Q: An arginine stands out among the leucines and alanines of one helical stretch of our target, a DNA-binding GntR family transcriptional regulator from Paraburkholderia.

The target sequence is: MREVLRHLETEGLVDVIARQGPVVAQLNAGQVSEIYELRGLLEANAARACAEQSTPELVRRLREIRKQIEAAFQVKDLPAVLAYTEHFYEALFEGAQRTVSLAVVKTLNARINRLRALTIATPGRSQESNREMNMMLDAIERRDGDAASSASIAHIRRTAELALAALAQRSEGAAEA

The starting design, a 66-residue minibinder, is: SKLTPAEMGTYIILWGFDEVDDLFKFVGKKFGVDIDDPDFEEKVRKLLIQYFKKYPILKKYIFVNR

Computed backbone of the complex, before any changes:
């Protein structure tokens, strides 16, 4: 394995492999909850700003990415779901002119990426998430900043619930191993 | 029995590996690469390189911070 690891490092995969050591941090439920609270504040602010600055082009772009997420779910392509979800939030924060906030959210997400993947993969979550995101996009389209903010908060609260449930299951599985 | 690249990437992400050896054993098992094959690591390495090229997002979700 050590020789294979060096080969992967040479071919540009080293960042993924090297992170299995001291940069892997265990998060407790309180830390996860706090990360999702911060995400909620920043994402709701971006959704409100998008609604206040809404254009047909922004709405069209966001809805197109949402359709790509739906299509990836239909073929059970989780890597594609994650990639298009990332594109969606990039477009949201850019449309909101909140690039500093986007950088912060990316840092927070890096700490919880596995939980984010598990929440998205939860049975039934794709349909829930689609409805929640469409509520946000509908609010942005009609330029309703309060409704856009509220929809974003509700979406993140639901995601946090699933993440905390996934964290509890992971801790339970690790104890049994 | 046959896994598409998308299905394999999905399993890799959901499994959540702490070590490279565990990732290699998982991928080898799913693709039917015999762990006792003298070329086991090379065969699995080639598969992983193909997935990372096709799905760069995997870099963020395999060995993720916890």
């Amino acid at each position: 394995m050590r020789e294979v690891l060096r080969h992967l490092e040479t071919e540009g995969l080293v960042d993924v492999i090297a992170r299995q050591g001291p940069v892997v941090a265990q998060l407790n439920a309180g830390q996860v909850s706090e990360i999702y609270e911060l995400r909620g504040l920043l994402e709701a602010n971006a959704a409100r700003a998008c609604a206040e600055q809404s254009t047909p082009e922004l709405v069209r772009r966001l809805r197109e990415i949402r359709k790509q997420i739906e299509a990836a779910f239909q073929v059970k392509d989780l890597p594609a779901v994650l990639a298009y979800t990332e594109h969606f939030y990039e477009a949201l924060f850019e449309g909101a002119q909140r690039t500093v906030s986007l950088a912060v959210v990316k840092t927070l997400n890096a700490r919880i990426n596995r939980l984010r993947a598990l929440t998205i993969a939860t049975p039934g979550r794709s349909q829930e998430s689609n409805r929640e995101m469409n509520m946000m996009l509908d609010a942005i389209e009609r330029r309703d900043g309060d409704a856009a903010s509220s929809a974003s908060i509700a979406h993140i609260r639901r995601t946090a619930e699933l993440a905390l449930a996934a964290l509890a299951q992971r801790s339970e599985g690790a104890a049994e191993a | 029995s046959k896994l598409t690249p998308a299905e394999m990437g999905t399993y890799i992400i959901l499994w959540g590996f702490d070590e490279v050896d565990d990732l290699f054993k998982f991928v080898g098992k799913k693709f039917g690469v015999d762990i006792d094959d003298p070329d086991f690591e090379e065969k699995v390495r080639k598969l992983l390189i193909q997935y990372f090229k096709k799905y760069p997002i995997l870099k963020k979700y395999i060995f993720v911070n916890r």

What kind of evidence do we have?

A: All structures and binding effects here are computed, not measured. Each variant is compared with the template, the best design so far.

Q: Is it correct to say that Y61R, in the binder's fourth helix, outperforms the starting design?

A: No, it is predicted to underperform. Neither the tyrosine nor the arginine version settles into a reliable pose, so contacts cannot explain the difference. The starting design remains the template.

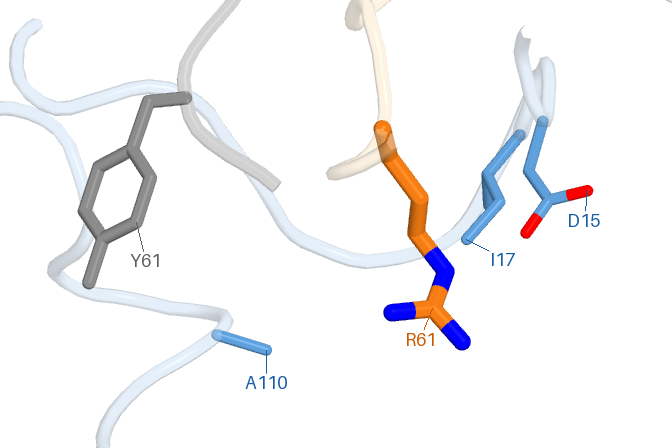
Y61R near target D15, I17 and A110, with the old side chain in gray, the new one in orange and target residues in blue. Here and below, any dashes link polar atoms that lie close in one sampled model; some don't hold up in repeat predictions, and the text doesn't count them.

Q: With F31Q in helix 2 and V64K in a loop, which way does binding move?

A: Sharply upward, by prediction, and this becomes the template. A binder that had no convincing pose now has one. Yet its Q31 makes no lasting target contact, and K64 only grazes target R114. The polar side chains may favor a different fold or docking, but neither mutation can be credited alone.

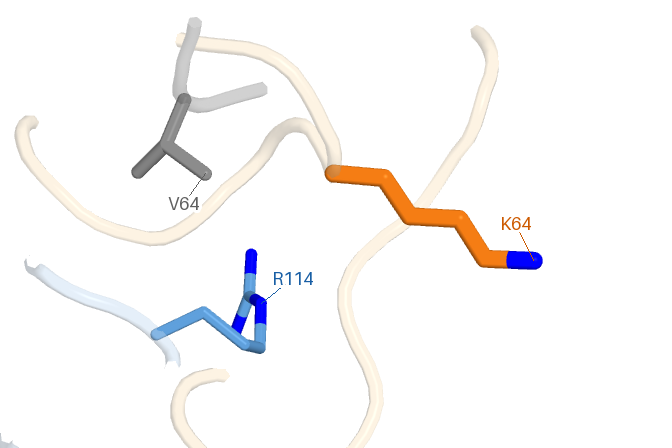
V64K beside target R114.

Q: Do L48S and I49Y, both in helix 3, make the binder less sticky?

A: No, it is predicted to be about equally sticky, so the template stays. Position 48 has no persistent target contact either way, and position 49 gives up a faint touch on target E11. Binder D21 and R45 also lose contact with target M1 and L8, respectively. These contacts appear to contribute little.

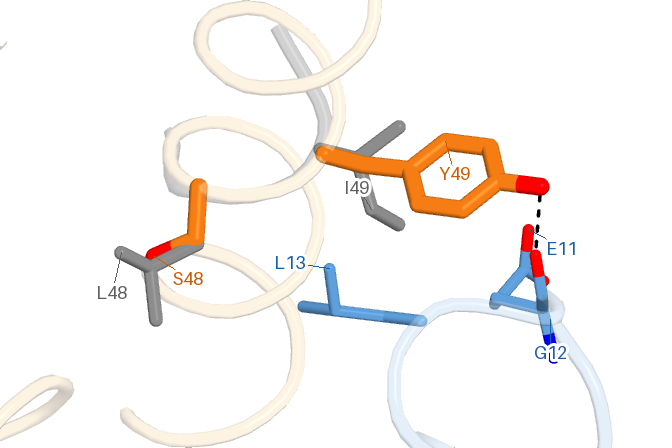
L48S and I49Y near target E11, G12 and L13.

Q: Would Y61E be a stronger or a weaker candidate?

A: Far weaker in the model, and it is set aside. In the template, binder Y61 lies against target L82, N113 and A117, while its backbone hydrogen-bonds to R114. With glutamate, no dependable pose remains. This partly nonpolar patch probably suits a ring better than a charge, which would also fit the arginine result.

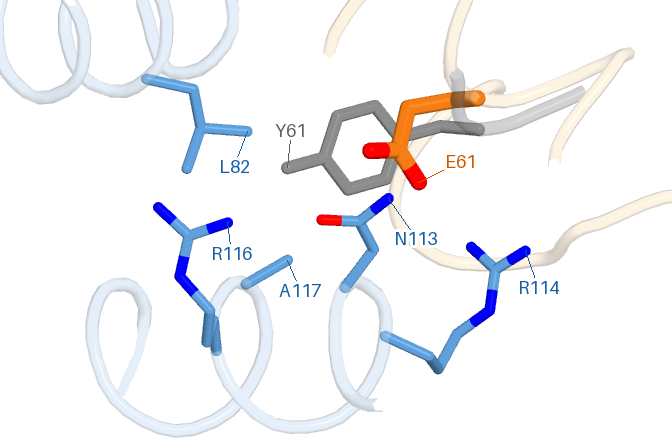
Y61E overlaid on the template's pose, with target L82, N113, R114, R116 and A117.

Q: Does pairing I13Q in helix 1 with E41Q in helix 3 beat the template?

A: No, it is predicted to fall far short. Binder I13 nestles against target L78, P79 and L82. Glutamine keeps the latter two and the backbone hydrogen bond to R114, but loses L78, although binder L14 picks up target L118. Position 41 touches target V4 either way. A polar amide on a greasy patch is the likelier culprit, though the pairing leaves that uncertain.

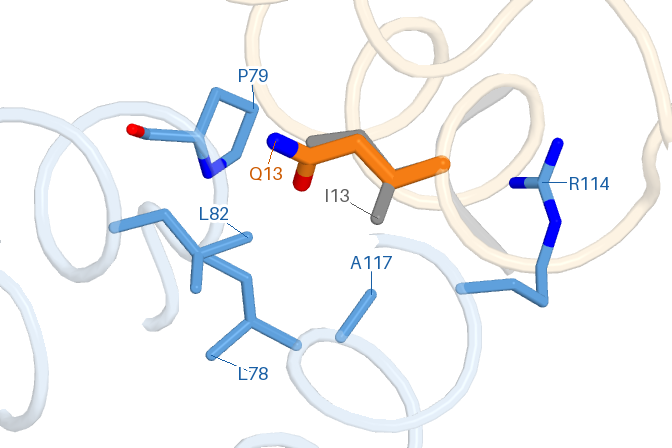
I13Q among target L78, P79, L82, R114 and A117.

Q: What direction does binding take with R66Y, at the binder's C-terminus?

A: There is no clear predicted change, and the template stands. The arginine rests on target V23. Tyrosine instead meets target R114, L115 and R170, hydrogen-bonding to the last, and binder K60 gains a backbone hydrogen bond to target N113. Extra contacts from a presumably mobile chain end need not bring a benefit.

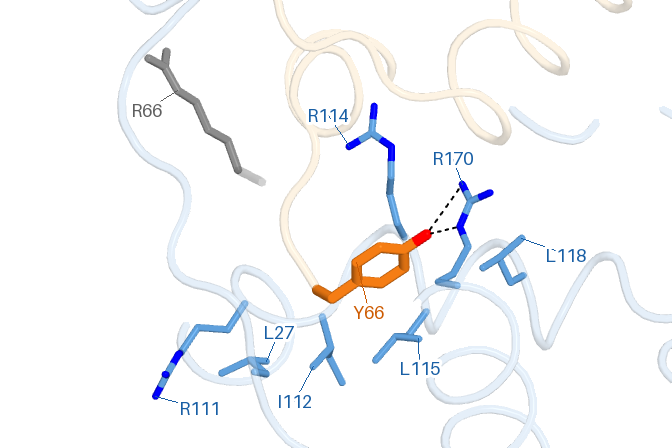
R66Y with target residues including R114, L115 and R170.

Q: Is the binder less sticky with L48H, in helix 3?

A: Yes, much less by prediction, so leucine stays. Binder L48 has no sustained target contact here, yet histidine leaves the complex without a trustworthy pose. Serine was tolerated alongside I49Y, so polarity alone is a poor explanation. Perhaps the ring fits badly within the binder, but the contacts do not say.

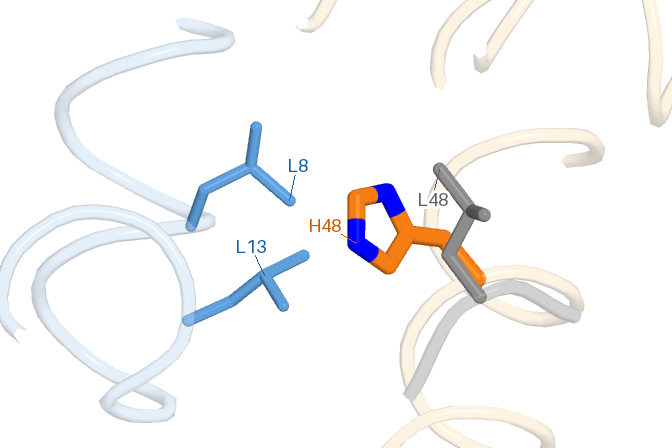
L48H overlaid on the template's pose, near target L8 and L13.

Q: Is T10N, in helix 1, a stronger or weaker candidate?

A: Stronger, the model suggests, and it becomes the template. Threonine simply leans on target L78. Asparagine keeps that contact and adds hydrogen bonds to the backbone of target K76 and L78. Its short amide seems well placed to satisfy backbone groups where a loop enters a helix.

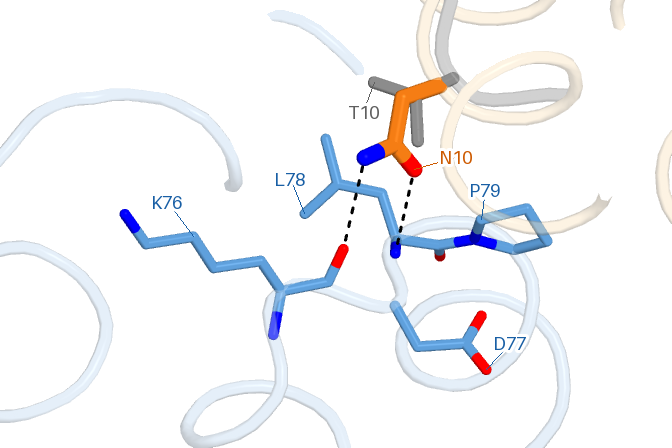
T10N beside target K76, D77, L78 and P79.

Q: Does N10L, at that same position, outperform the template?

A: No, it is predicted to do far worse, and asparagine is kept. Leucine is similar in size and still touches target L78, but its side chain cannot hydrogen-bond. The pose shifts, binder L14 loses target L78 and A121, and binder I49 loses target L13. The amide may therefore help hold helix 1 in register.

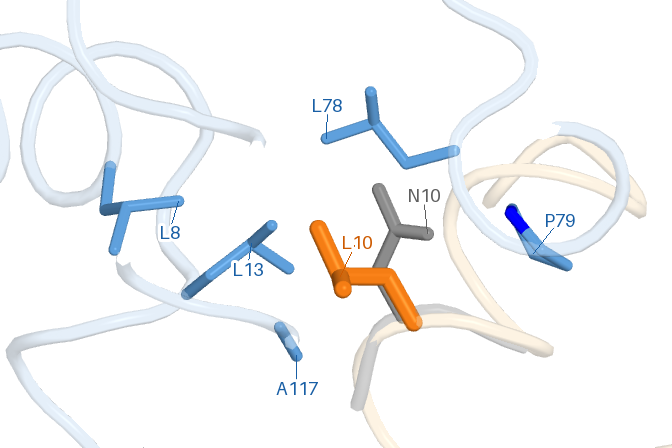
N10L with target L8, L13, L78, P79 and A117.

Q: Which way does R45K, in helix 3, move binding?

A: Neither way, by prediction, so arginine stays. Binder R45 lies on target L8 and forms a salt bridge with E11, whereas lysine touches target H7 instead. That bridge seems dispensable, as ion pairs exposed to water often are.

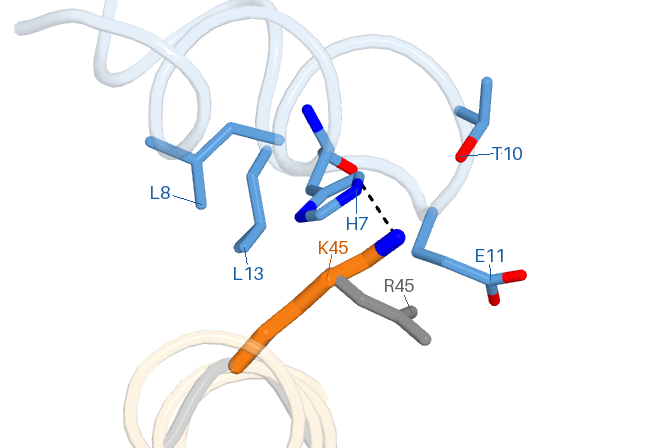
R45K near target H7, L8, T10, E11 and L13.

Q: Do F40P in helix 3 and L58Q in helix 4 reduce stickiness?

A: Yes, the predicted loss is large, with no reliable pose, and both are dropped. Binder F40 has no regular target contact, while L58 sits against target P79. Proline could disturb the binder's fold, and glutamine could spoil a nonpolar contact. This variant cannot separate the two.

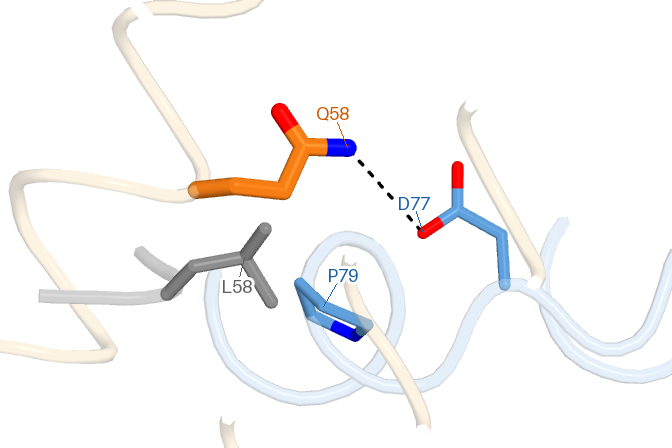
L58Q near target D77 and P79.

Q: Would W15R, in helix 1, make a stronger or weaker candidate?

A: A stronger one, according to the prediction, and it is the new template. Both side chains merely brush target R114. Elsewhere, binder F63 gains target V16 and binder R66 gains target Q20, while binder I13 loses target P79. The benefit looks indirect, and the contacts at position 15 do not explain it.

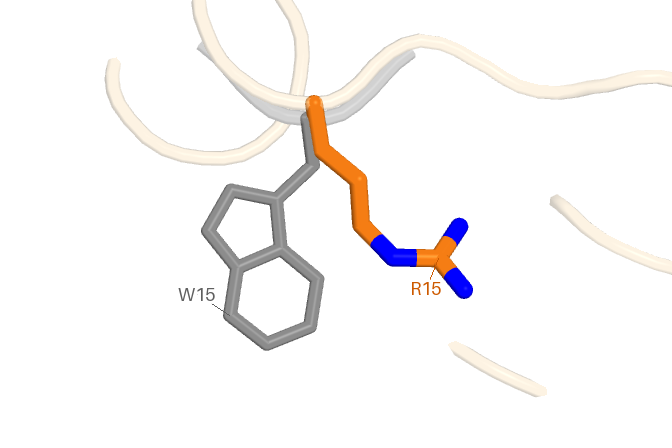
W15R, with no target residue near enough to be drawn.

Q: Is it correct that L14I in helix 1, together with Y55M in a loop, outperforms the template?

A: No, the pair is predicted to underperform badly and is not kept. Binder L14 spans target L78, A117, L118 and A121, but isoleucine, branching closer to the backbone, misses both alanines. Methionine keeps Y55's contact with target P79 but loses the packing and hydrogen bond with D77. Backbone bonds to target R114 appear at binder positions 14 and 15 and vanish at 61. Either mutation could be responsible.

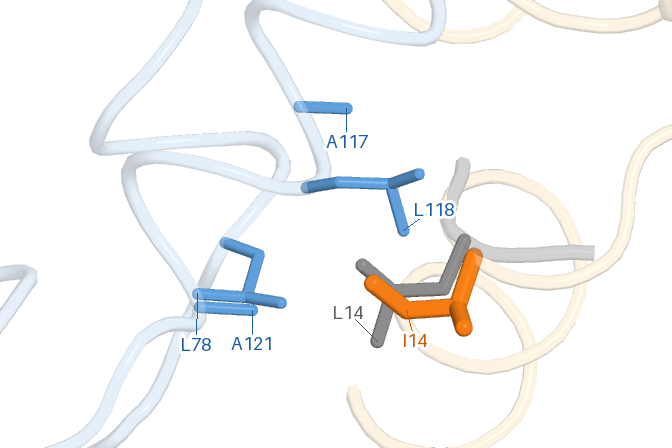
L14I against target L78, A117, L118 and A121.

Q: And the direction for N10F, in helix 1?

A: Steeply downward in the model, so the template holds. Phenylalanine touches target L78 and A121 but forfeits the hydrogen bonds to the target backbone. Binder I13 trades target L78 and A117 for P79, and binder L14 loses A121. The ring may crowd its neighbors, and a new hydrogen bond from binder R45 to target H7 does not compensate.

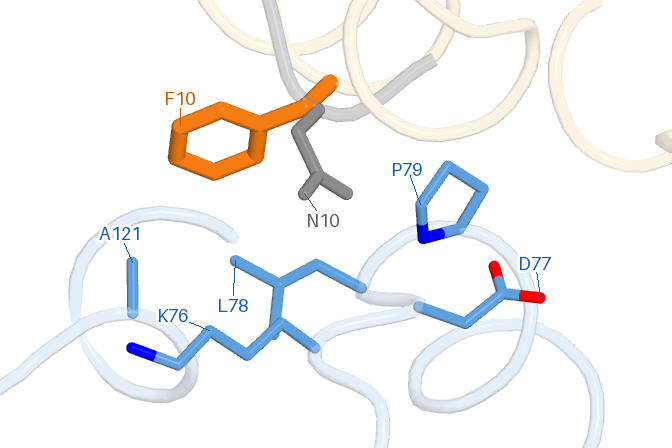
N10F with target K76, D77, L78, P79 and A121.

Q: Does N65I, in the C-terminal loop, leave the binder less sticky?

A: Yes, it is predicted to be less sticky, and asparagine stays. Binder N65 makes a backbone-to-backbone hydrogen bond with target V24. Isoleucine loses it and only skims target V24, A25, Q26 and R111. Among other rearrangements, binder F52 and F63 both leave target V16. Asparagine may allow a backbone shape that the branched isoleucine resists.

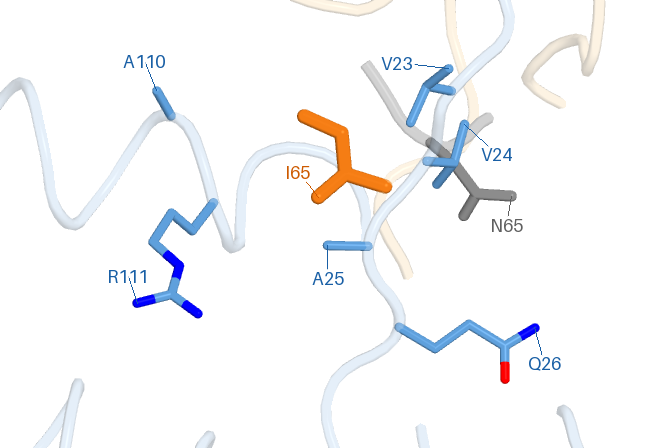
N65I near target residues including V24, A25, Q26 and R111.

Q: Would N10M in helix 1 with Y55H in the loop be stronger or weaker?

A: Much weaker, by prediction. Methionine keeps target L78 and histidine keeps target P79, but the hydrogen bonds to the K76 and L78 backbone and to D77 disappear. Binder I13, L14 and L58 also lose target A117, A121 and P79, respectively, though I13 gains P79. The blame cannot be divided, but the result matches the other nonpolar replacements of N10.

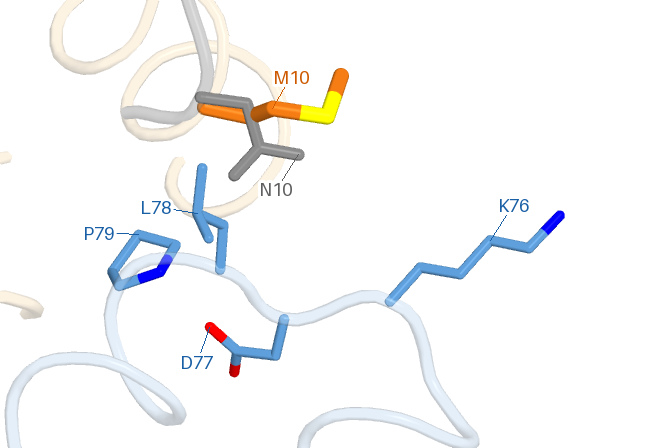
N10M beside target K76, D77, L78 and P79.

Q: Which design comes out best overall?

A: The one carrying F31Q, V64K, T10N and W15R. It is predicted to bind far better than the start, with a confidently modelled interface.

Its sequence is: SKLTPAEMGNYIILRGFDEVDDLFKFVGKKQGVDIDDPDFEEKVRKLLIQYFKKYPILKKYIFKNR

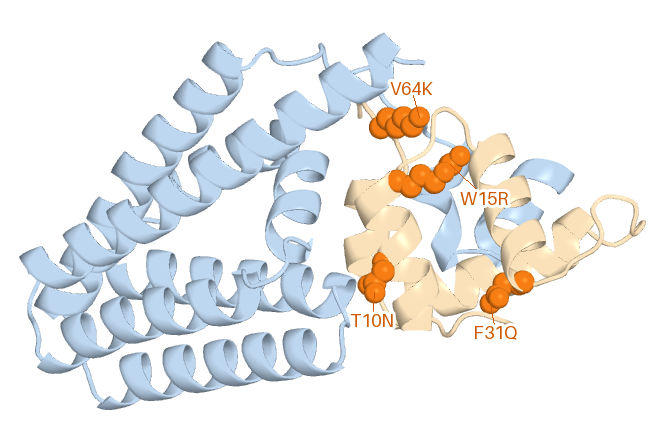
The final complex, with the target in pale blue, the binder in pale orange and side chains that differ from the start as orange spheres.

Q: What does this target want from a binder?

A: The predictions favor nonpolar side chains at binder positions 13 and 14 and an aromatic ring at 61, covering target L78, L82, A117, L118 and A121, with binder backbone groups accepting hydrogen bonds from target R114. Beside that patch, they favor asparagine at 10 to bond with the target backbone, and asparagine at 65, whose backbone pairs with target V24. Binder Y55 on target D77 and L58 on target P79 look worth keeping, although the evidence for them, as for I13 and L14, comes from paired mutations.

Binder positions 45 and 66 appear more forgiving, and arginine is preferred to tryptophan at 15. The predictions argue against a charge at 61, nonpolar replacements at 10, isoleucine at 65 and histidine at 48, and against assuming that more contacts mean tighter binding.